# A three-helix minibinder against a DUF4183 domain-containing protein

The starting design was a 66-residue minibinder that laid its second helix across strands and loops of the target, a DUF4183 domain-containing protein from Paenibacillaceae. All structures here were computed, so every effect on binding is a prediction rather than a measurement.

Target sequence: MPIVVPFEASRKFVTTAGQGTGSDASFSIAATSFIDDTGNSAIAFPNRYSYYLLDINGVLQLSSASTVSGNSITIPNGDTLDANIPILVEFIVN

Starting binder: MSEFERFYSRGFSKAQLRLLVEAQERMIANLERKFRENGWTPETRRQLQRNRDMFDFFRRMLERES

Modelled complex:
């Protein structure tokens, strides 16, 4: 029986709401607008992960509050957020 | 803010921490101006204090990374 690896990796992406475009249901933020764990602008979000977490100004959001692709995260009504509000997206990779 | 601190307890790069600190600093300045012009309430004071707490938390993390 193969061993169970107990390690989970985390990849974090940080930006502010002002980097988003669009409005209402189409408001989205490109992955390239985020700073990744290396301290550089991200190229893309991970294409394989167990789950992701969205945090808006320290408040963790339900997974139904957003959708994500390799190139962007869509946050309905995110256009109502103060432009300086920090947005954190964390992917958990096994 | 224990959920906030637990969520943000994982490591961040210096660049990410600087972005977070700057974001909170700008939000605090805007809120202080807004509340000064429109009046203060217990709720608005709590909101501003929450943002100040987040600023201090990220600032402390940034200082430990240096």
């Amino acid at each position: 029986m193969p061993i169970v690896v107990p390690f989970e990796a985390s990849r974090k992406f940080v930006t502010t709401a002002g980097q988003g475009t669009g409005s209402d249901a189409s408001f989205s933020i490109a992955a390239t607008s985020f700073i990744d764990d290396t301290g550089n602008s991200a190229i893309a979000f991970p294409n394989r992960y167990s789950y992701y977490l969205l945090d808006i100004n320290g408040v963790l959001q339900l997974s139904s509050a957003s959708t994500v692709s390799g190139n962007s995260i869509t946050i309905p009504n995110g256009d109502t957020l103060d432009a300086n509000i920090p947005i954190l997206v964390e992917f958990i990779v096994n | 803010m224990s959920e906030f601190e637990r969520f943000y307890s994982r490591g961040f790069s210096k660049a990410q921490l600087r972005l977070l600190v700057e974001a909170q600093e700008r939000m605090i300045a805007n809120l202080e101006r807004k509340f000064r012009e429109n009046g203060w309430t217990p709720e608005t004071r709590r909101q501003l204090q929450r943002n100040r707490d987040m600023f201090d938390f990220f600032r402390r993390m940034l200082e430990r990374e240096s």

Along helix 2, the binder's Gln16, Leu19 and Leu20 gathered around target Val14, while its Ala23, Gln24, Arg26 and Met27 met the target loops carrying Asn57 and Asn84 to Pro86. Helix 1 and the following loop covered target Lys12, Asp55, Leu88 and Glu90, and helix 3 reached target Asn57.

1. The first mutation was leucine 19 to glycine, removing a helix 2 side chain that rested on target Val14 and Thr15. It was predicted to strongly disfavor complex formation, and the starting design remained the current lead. The mutant could not be placed reliably, probably because glycine both stripped away nonpolar contact and loosened the helix.

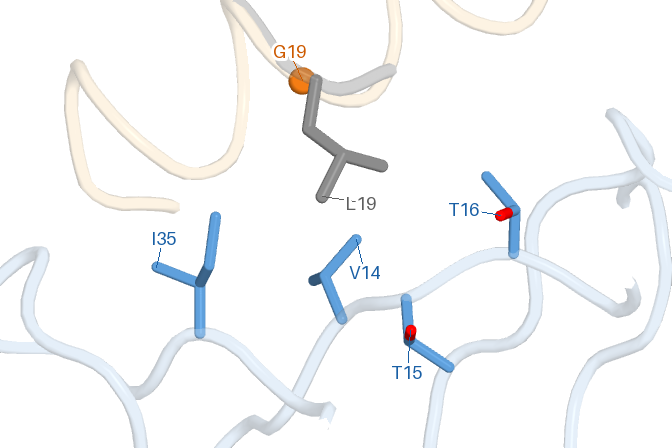
Leucine 19 to glycine near target Val14, Thr15, Thr16 and Ile35, with the old side chain gray, the new residue orange and the target's residues blue. Each close-up shows one of several predicted models, with close polar atoms joined by dashes; only those that persist from model to model count as bonds in the text.

2. Arginine 50 to tyrosine changed a helix 3 residue that had no lasting contact with the target. The mutant was expected to bind about as tightly and was not kept. Tyr50 hydrogen-bonded to the backbone of target Asn57 and Gly58, but some packing by binder Phe7 and Tyr8 disappeared, perhaps offsetting that.

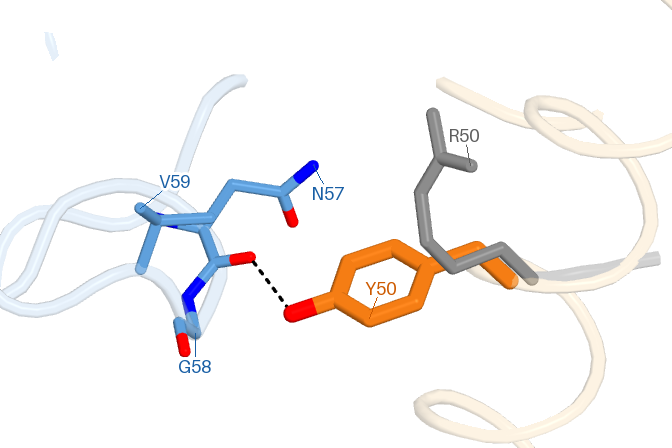
Arginine 50 to tyrosine, with target Asn57, Gly58 and Val59.

3. Leucine 19 to phenylalanine put a ring where leucine met target Val14 and Thr15. Predicted affinity was compromised, and leucine stayed. The ring kept those partners and also reached target Thr16 and Ile35, so I suspect that its purely nonpolar bulk suited the polar threonines poorly.

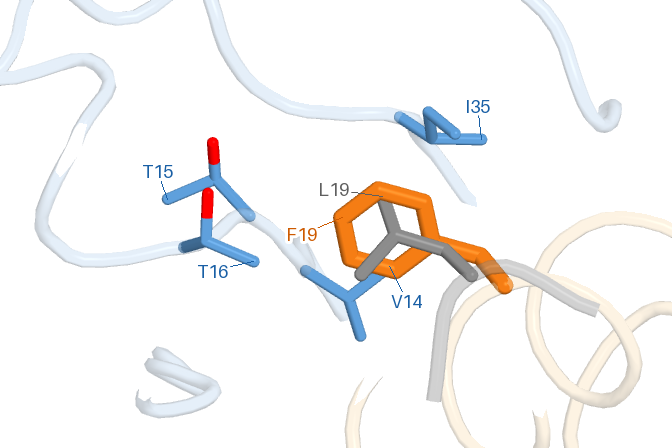
Leucine 19 to phenylalanine, with target Val14, Thr15, Thr16 and Ile35.

4. Alanine 23 to leucine enlarged the helix 2 residue lying against target Pro86. The computed verdict was a loss, so alanine stayed. No dependable binding arrangement emerged, suggesting that the helix passed too close to the proline to accommodate leucine.

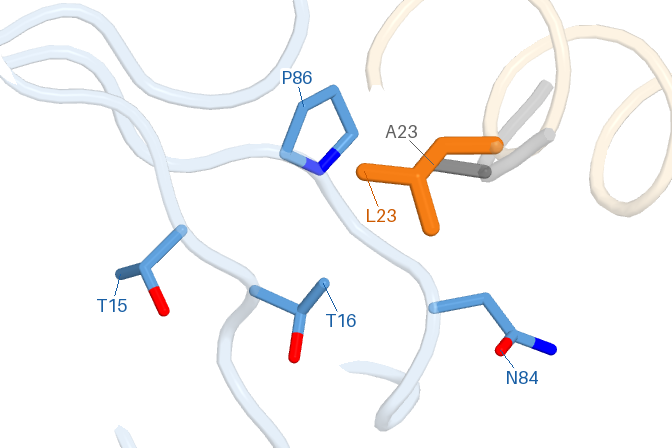
Alanine 23 to leucine, with target Thr15, Thr16, Asn84 and Pro86.

5. Phenylalanine 7 to arginine replaced a helix 1 ring that touched target Leu53, Asp55, Leu60 and Leu88. The change was predicted to favor complex formation, and this mutant became the current lead. Arg7 traded that packing for a salt bridge with target Asp55. The carboxylate was presumably better served by a positive partner than by a nonpolar cover.

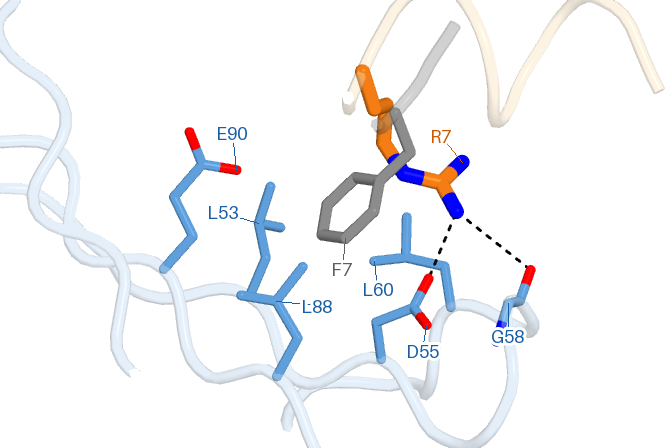
Phenylalanine 7 to arginine, with target Leu53, Asp55, Leu60 and Leu88.

6. Glutamine 16 to phenylalanine removed a helix 2 amide that hydrogen-bonded to the backbone of target Lys12, Ile35 and Asp36. The mutant was expected to bind far less tightly than the current lead and was dropped. The ring found many neighbors, including target Phe13, Val14 and Leu88, while binder Phe12 lost the latter two. Packing apparently could not replace the hydrogen bonds.

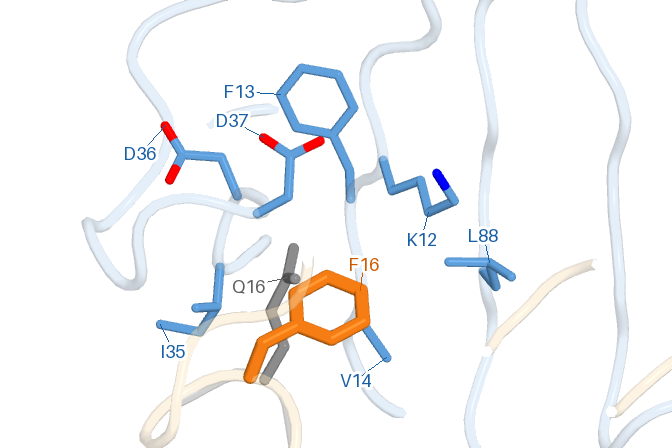
Glutamine 16 to phenylalanine, with target Lys12, Phe13, Val14, Ile35, Asp36 and Leu88.

7. Phenylalanine 4 to glycine removed a helix 1 ring that only grazed target Gly58. Predicted affinity fell, and phenylalanine was retained. Gly4 made no persistent contact, and binder Tyr8 came away from target Leu88. The effect may have been indirect, with glycine unsettling the helix and its adjoining loop.

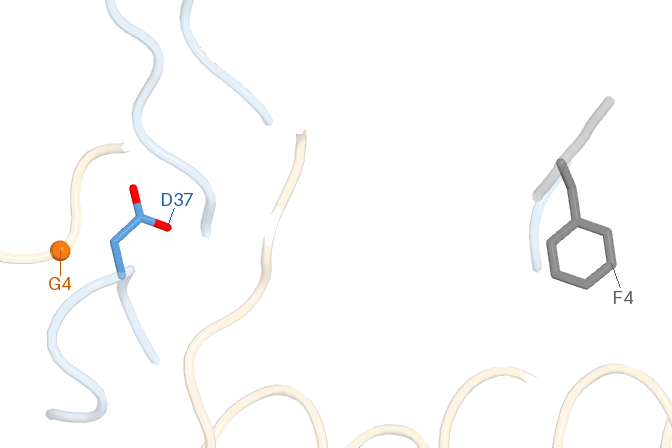
Phenylalanine 4 to glycine, with the old binder laid onto the new pose and target Asp37 drawn.

8. Tyrosine 8 to glutamine changed a loop residue that leaned on target Leu88. The computed verdict was neutral, and tyrosine stayed. Gln8 hydrogen-bonded to target Lys12 while binder Phe4 took up contact with Leu88, which looked like an even exchange.

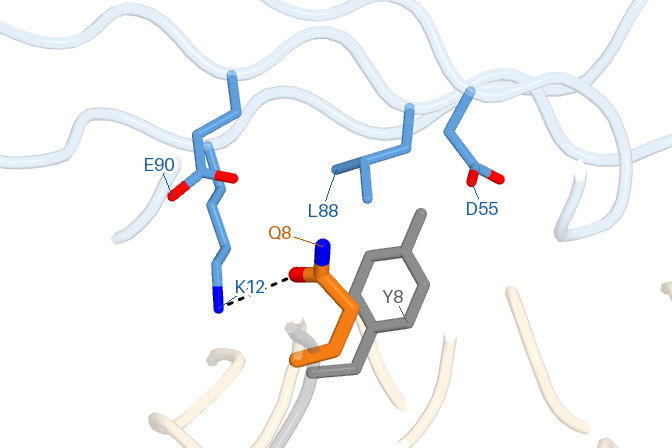
Tyrosine 8 to glutamine, with target Lys12, Asp55, Leu88 and Glu90.

9. Glutamine 16 to isoleucine put a branched hydrocarbon in place of the amide that held the backbone of target Lys12, Ile35 and Asp36. It was predicted to heavily disfavor complex formation and was discarded. Ile16 touched target Lys12, Val14 and Asp36 without hydrogen bonding. Taken with phenylalanine, this pointed to the missing amide more than to size.

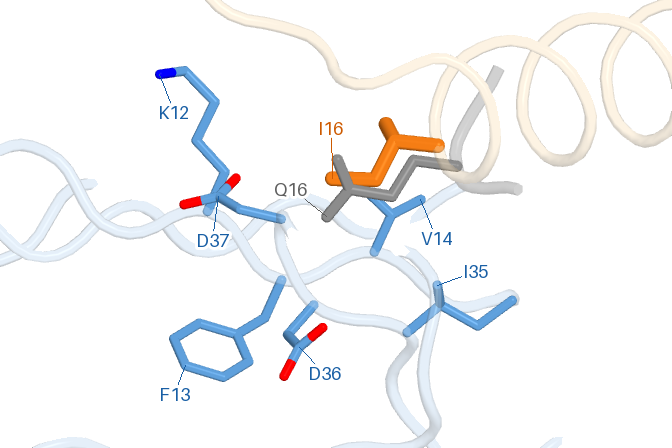
Glutamine 16 to isoleucine, with target Lys12, Val14, Ile35 and Asp36.

10. Arginine 10 to glutamate reversed a charge in the binder's loop. The arginine had originally paired with target Glu90, but in the current lead it merely brushed target Lys12. Binding was expected to be about as tight, and arginine stayed. Glu10 was equally peripheral, which probably explains why the charge mattered little.

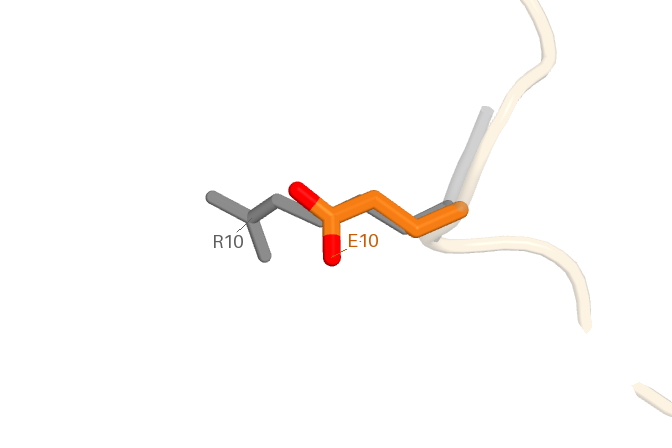
Arginine 10 to glutamate, with no target residue close enough to be drawn.

11. Arginine 7 to alanine cut back the side chain paired with target Asp55. Predicted affinity was compromised, so arginine was kept. Ala7 had no stable hold on the target, and binder Met54 lost target Gly58. This suggested that arginine contributed through its salt bridge, beyond simply displacing a ring.

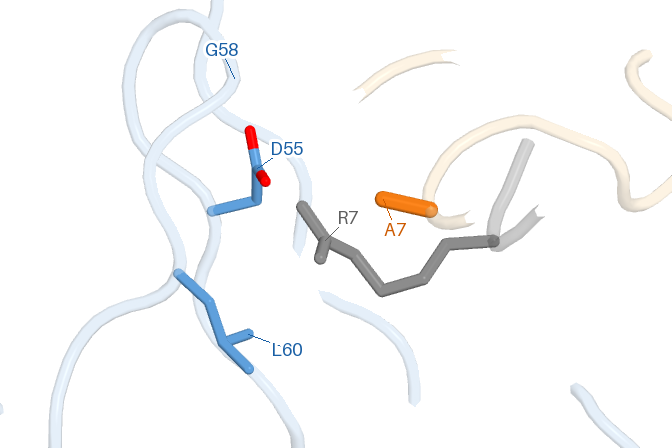
Arginine 7 to alanine, with target Asp55, Gly58 and Leu60.

12. Methionine 54 to leucine altered the helix 3 contact with target Asn57 and Gly58. The prediction came out neutral, and methionine stayed. Leu54 touched only Asn57, while binder Phe4 gained target Leu88. Either nonpolar side chain seemed adequate here.

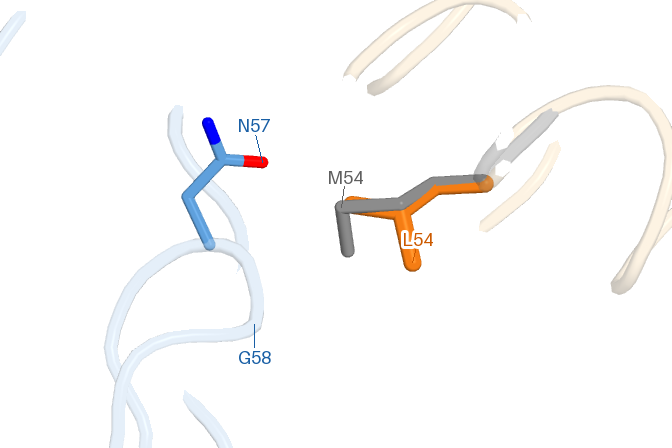
Methionine 54 to leucine, with target Asn57 and Gly58.

13. Leucine 19 to tyrosine again changed the residue over target Val14 and Thr15. It was predicted to leave complex formation essentially unaffected and was not carried forward. Tyr19 packed as phenylalanine had, but also hydrogen-bonded to the side chain and backbone of target Thr16. The hydroxyl may have repaid the cost of fitting a ring.

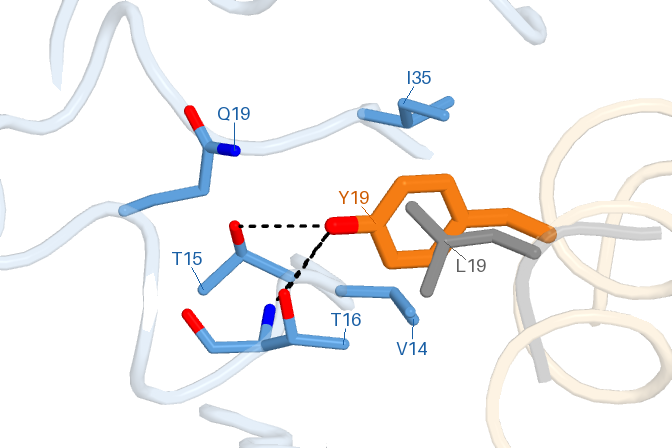
Leucine 19 to tyrosine, with target Val14, Thr15, Thr16, Gln19 and Ile35.

14. Asparagine 51 to glutamate lengthened a helix 3 residue that scarcely reached target Asn57. The mutant was expected to bind about as tightly, and asparagine stayed. Glu51 gained a hydrogen bond to Asn57 as binder Gln24 lost its own, so one partner seemed simply to replace another.

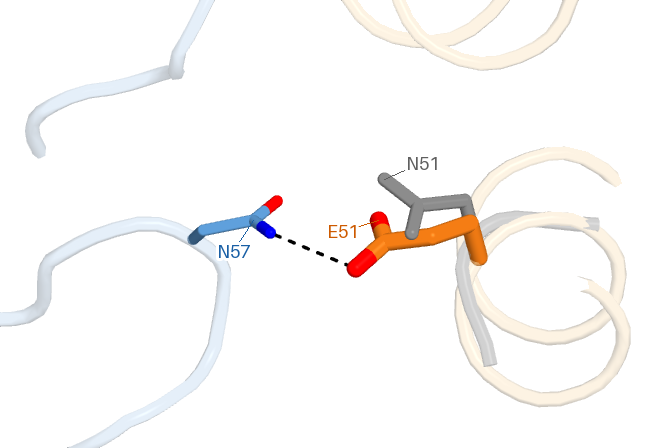
Asparagine 51 to glutamate, with target Asn57.

15. Arginine 26 to tyrosine changed a helix 2 residue lying along target Asn84. Predicted affinity dropped, and arginine remained. Tyr26 still touched Asn84, but binder Met27 no longer did. The ring may have crowded its neighbor, although the contacts offer only a thin explanation.

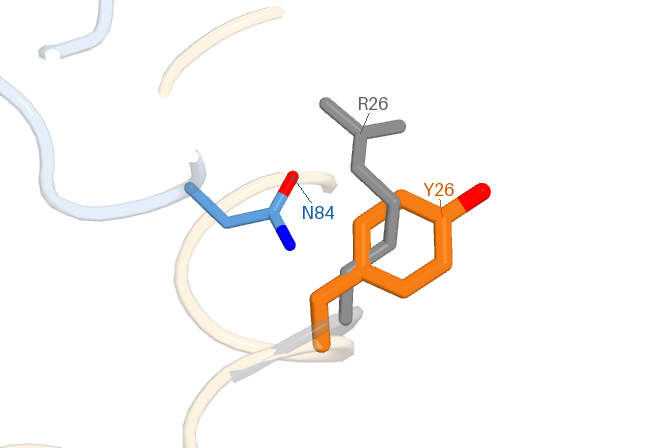
Arginine 26 to tyrosine, with target Asn84.

16. Methionine 27 to tyrosine replaced the next residue along, which rested on target Asn84 and Ile85. The computed verdict was a large gain, and this mutant, still carrying Arg7, became the current lead. Tyr27 kept both partners and added target Asn57 and Asp82. A broad, rigid ring with a polar tip plausibly filled the space between these largely polar loops better than flexible methionine.

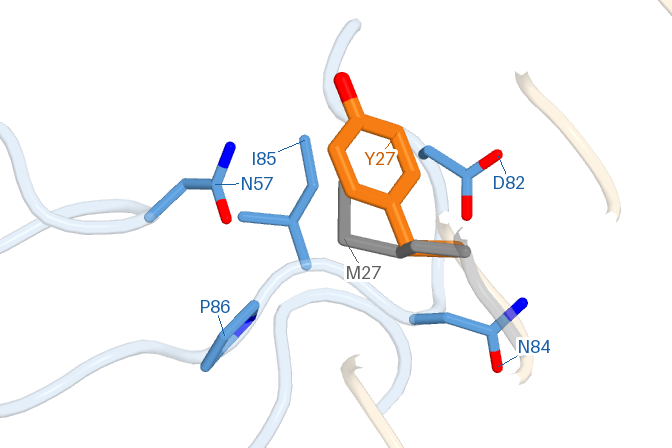
Methionine 27 to tyrosine, with target Asn57, Asp82, Asn84, Ile85 and Pro86.

17. Asparagine 30 to serine shortened a helix 2 residue that now touched and hydrogen-bonded to target Asp82. Complex formation was predicted to be little affected, and asparagine stayed. Ser30 kept the hydrogen bond without the packing, suggesting that a small donor sufficed.

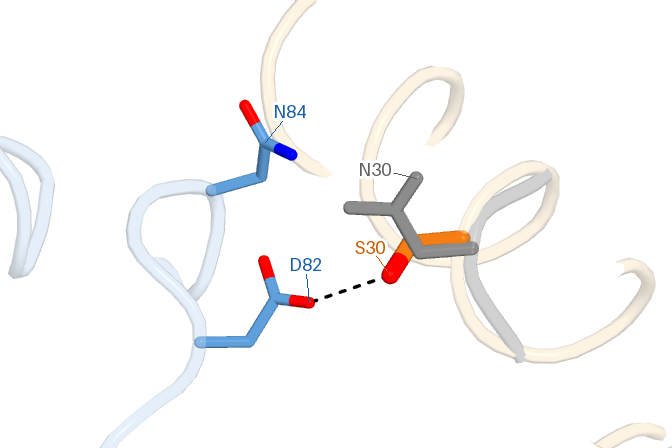
Asparagine 30 to serine, with target Asp82 and Asn84.

18. Arginine 50 to tyrosine recurred, now alongside Tyr27, with the arginine still lacking a regular target partner. The mutant was again expected to bind about as tightly and was not kept. Tyr50 lay against target Asn57 and hydrogen-bonded to its backbone, but binder Tyr27 lost that residue. The rings may have competed for it.

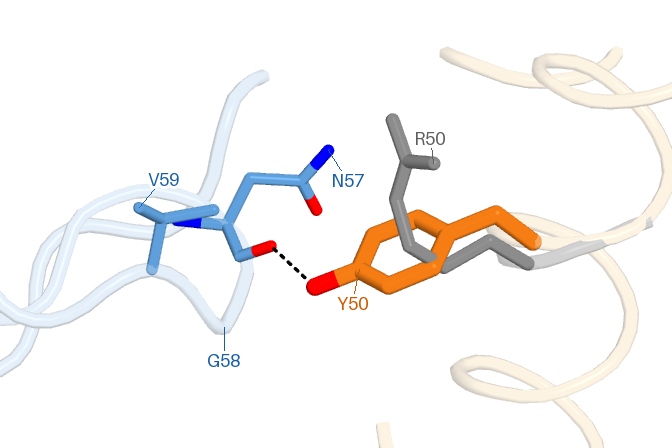
Arginine 50 to tyrosine, with target Asn57, Gly58 and Val59.

19. Arginine 10 to glycine removed the loop side chain that skimmed target Lys12. Predicted affinity was essentially unaltered, and the current lead stood. Gly10 hydrogen-bonded to Lys12 through its own backbone. As with glutamate, the arginine side chain appeared dispensable.

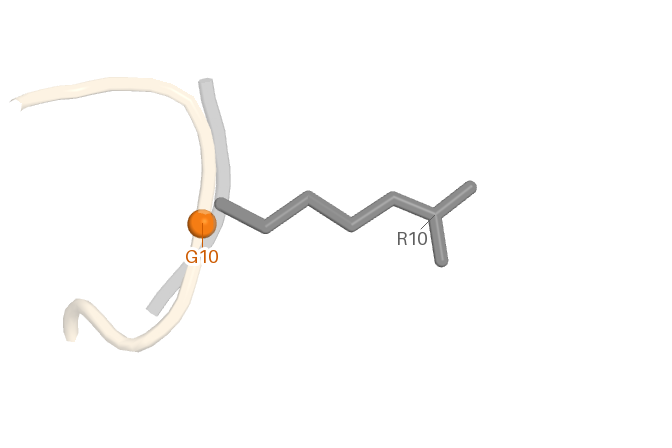
Arginine 10 to glycine, with no target residue near enough to be drawn.

The best design overall was mutant 16, combining phenylalanine 7 to arginine with methionine 27 to tyrosine. It was predicted to bind far better than the starting design, and its interface was modeled with confidence.

Final binder: MSEFERRYSRGFSKAQLRLLVEAQERYIANLERKFRENGWTPETRRQLQRNRDMFDFFRRMLERES

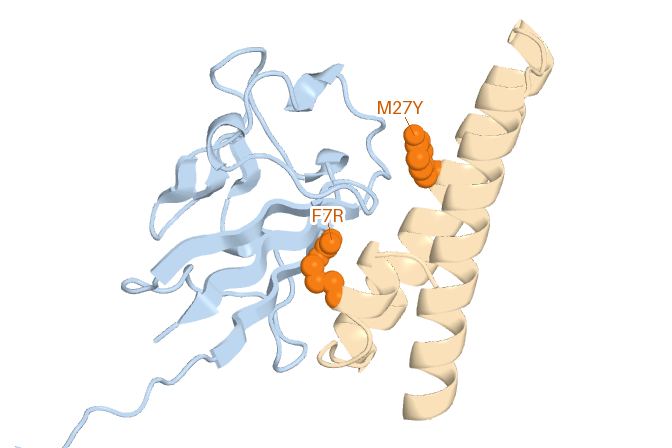
The whole final complex, with the target pale blue, the binder pale orange and the changed side chains, Arg7 and Tyr27, as orange spheres.

For this target, the predictions favored a binder anchored through helix 2. Position 16 called for glutamine, whose amide engaged the backbone of target Lys12, Ile35 and Asp36. Position 19 needed leucine or tyrosine over target Val14 and Thr15, and position 23 suited a small alanine against target Pro86. Arginine was preferred at 26 beside target Asn84, and tyrosine at 27 between the target's Asn57 and Asp82 loops. On helix 1, arginine at 7 supplied the favored partner for target Asp55.

The predictions argued against nonpolar replacements at binder position 16, glycine at 4 or 19, phenylalanine at 7 or 19, alanine at 7, leucine at 23 and tyrosine at 26. Positions 8, 10, 30, 50, 51 and 54 tolerated the changes tried without benefiting from them. Around target Asn57 in particular, a new hydrogen bond brought no predicted gain when an existing contact was lost with it.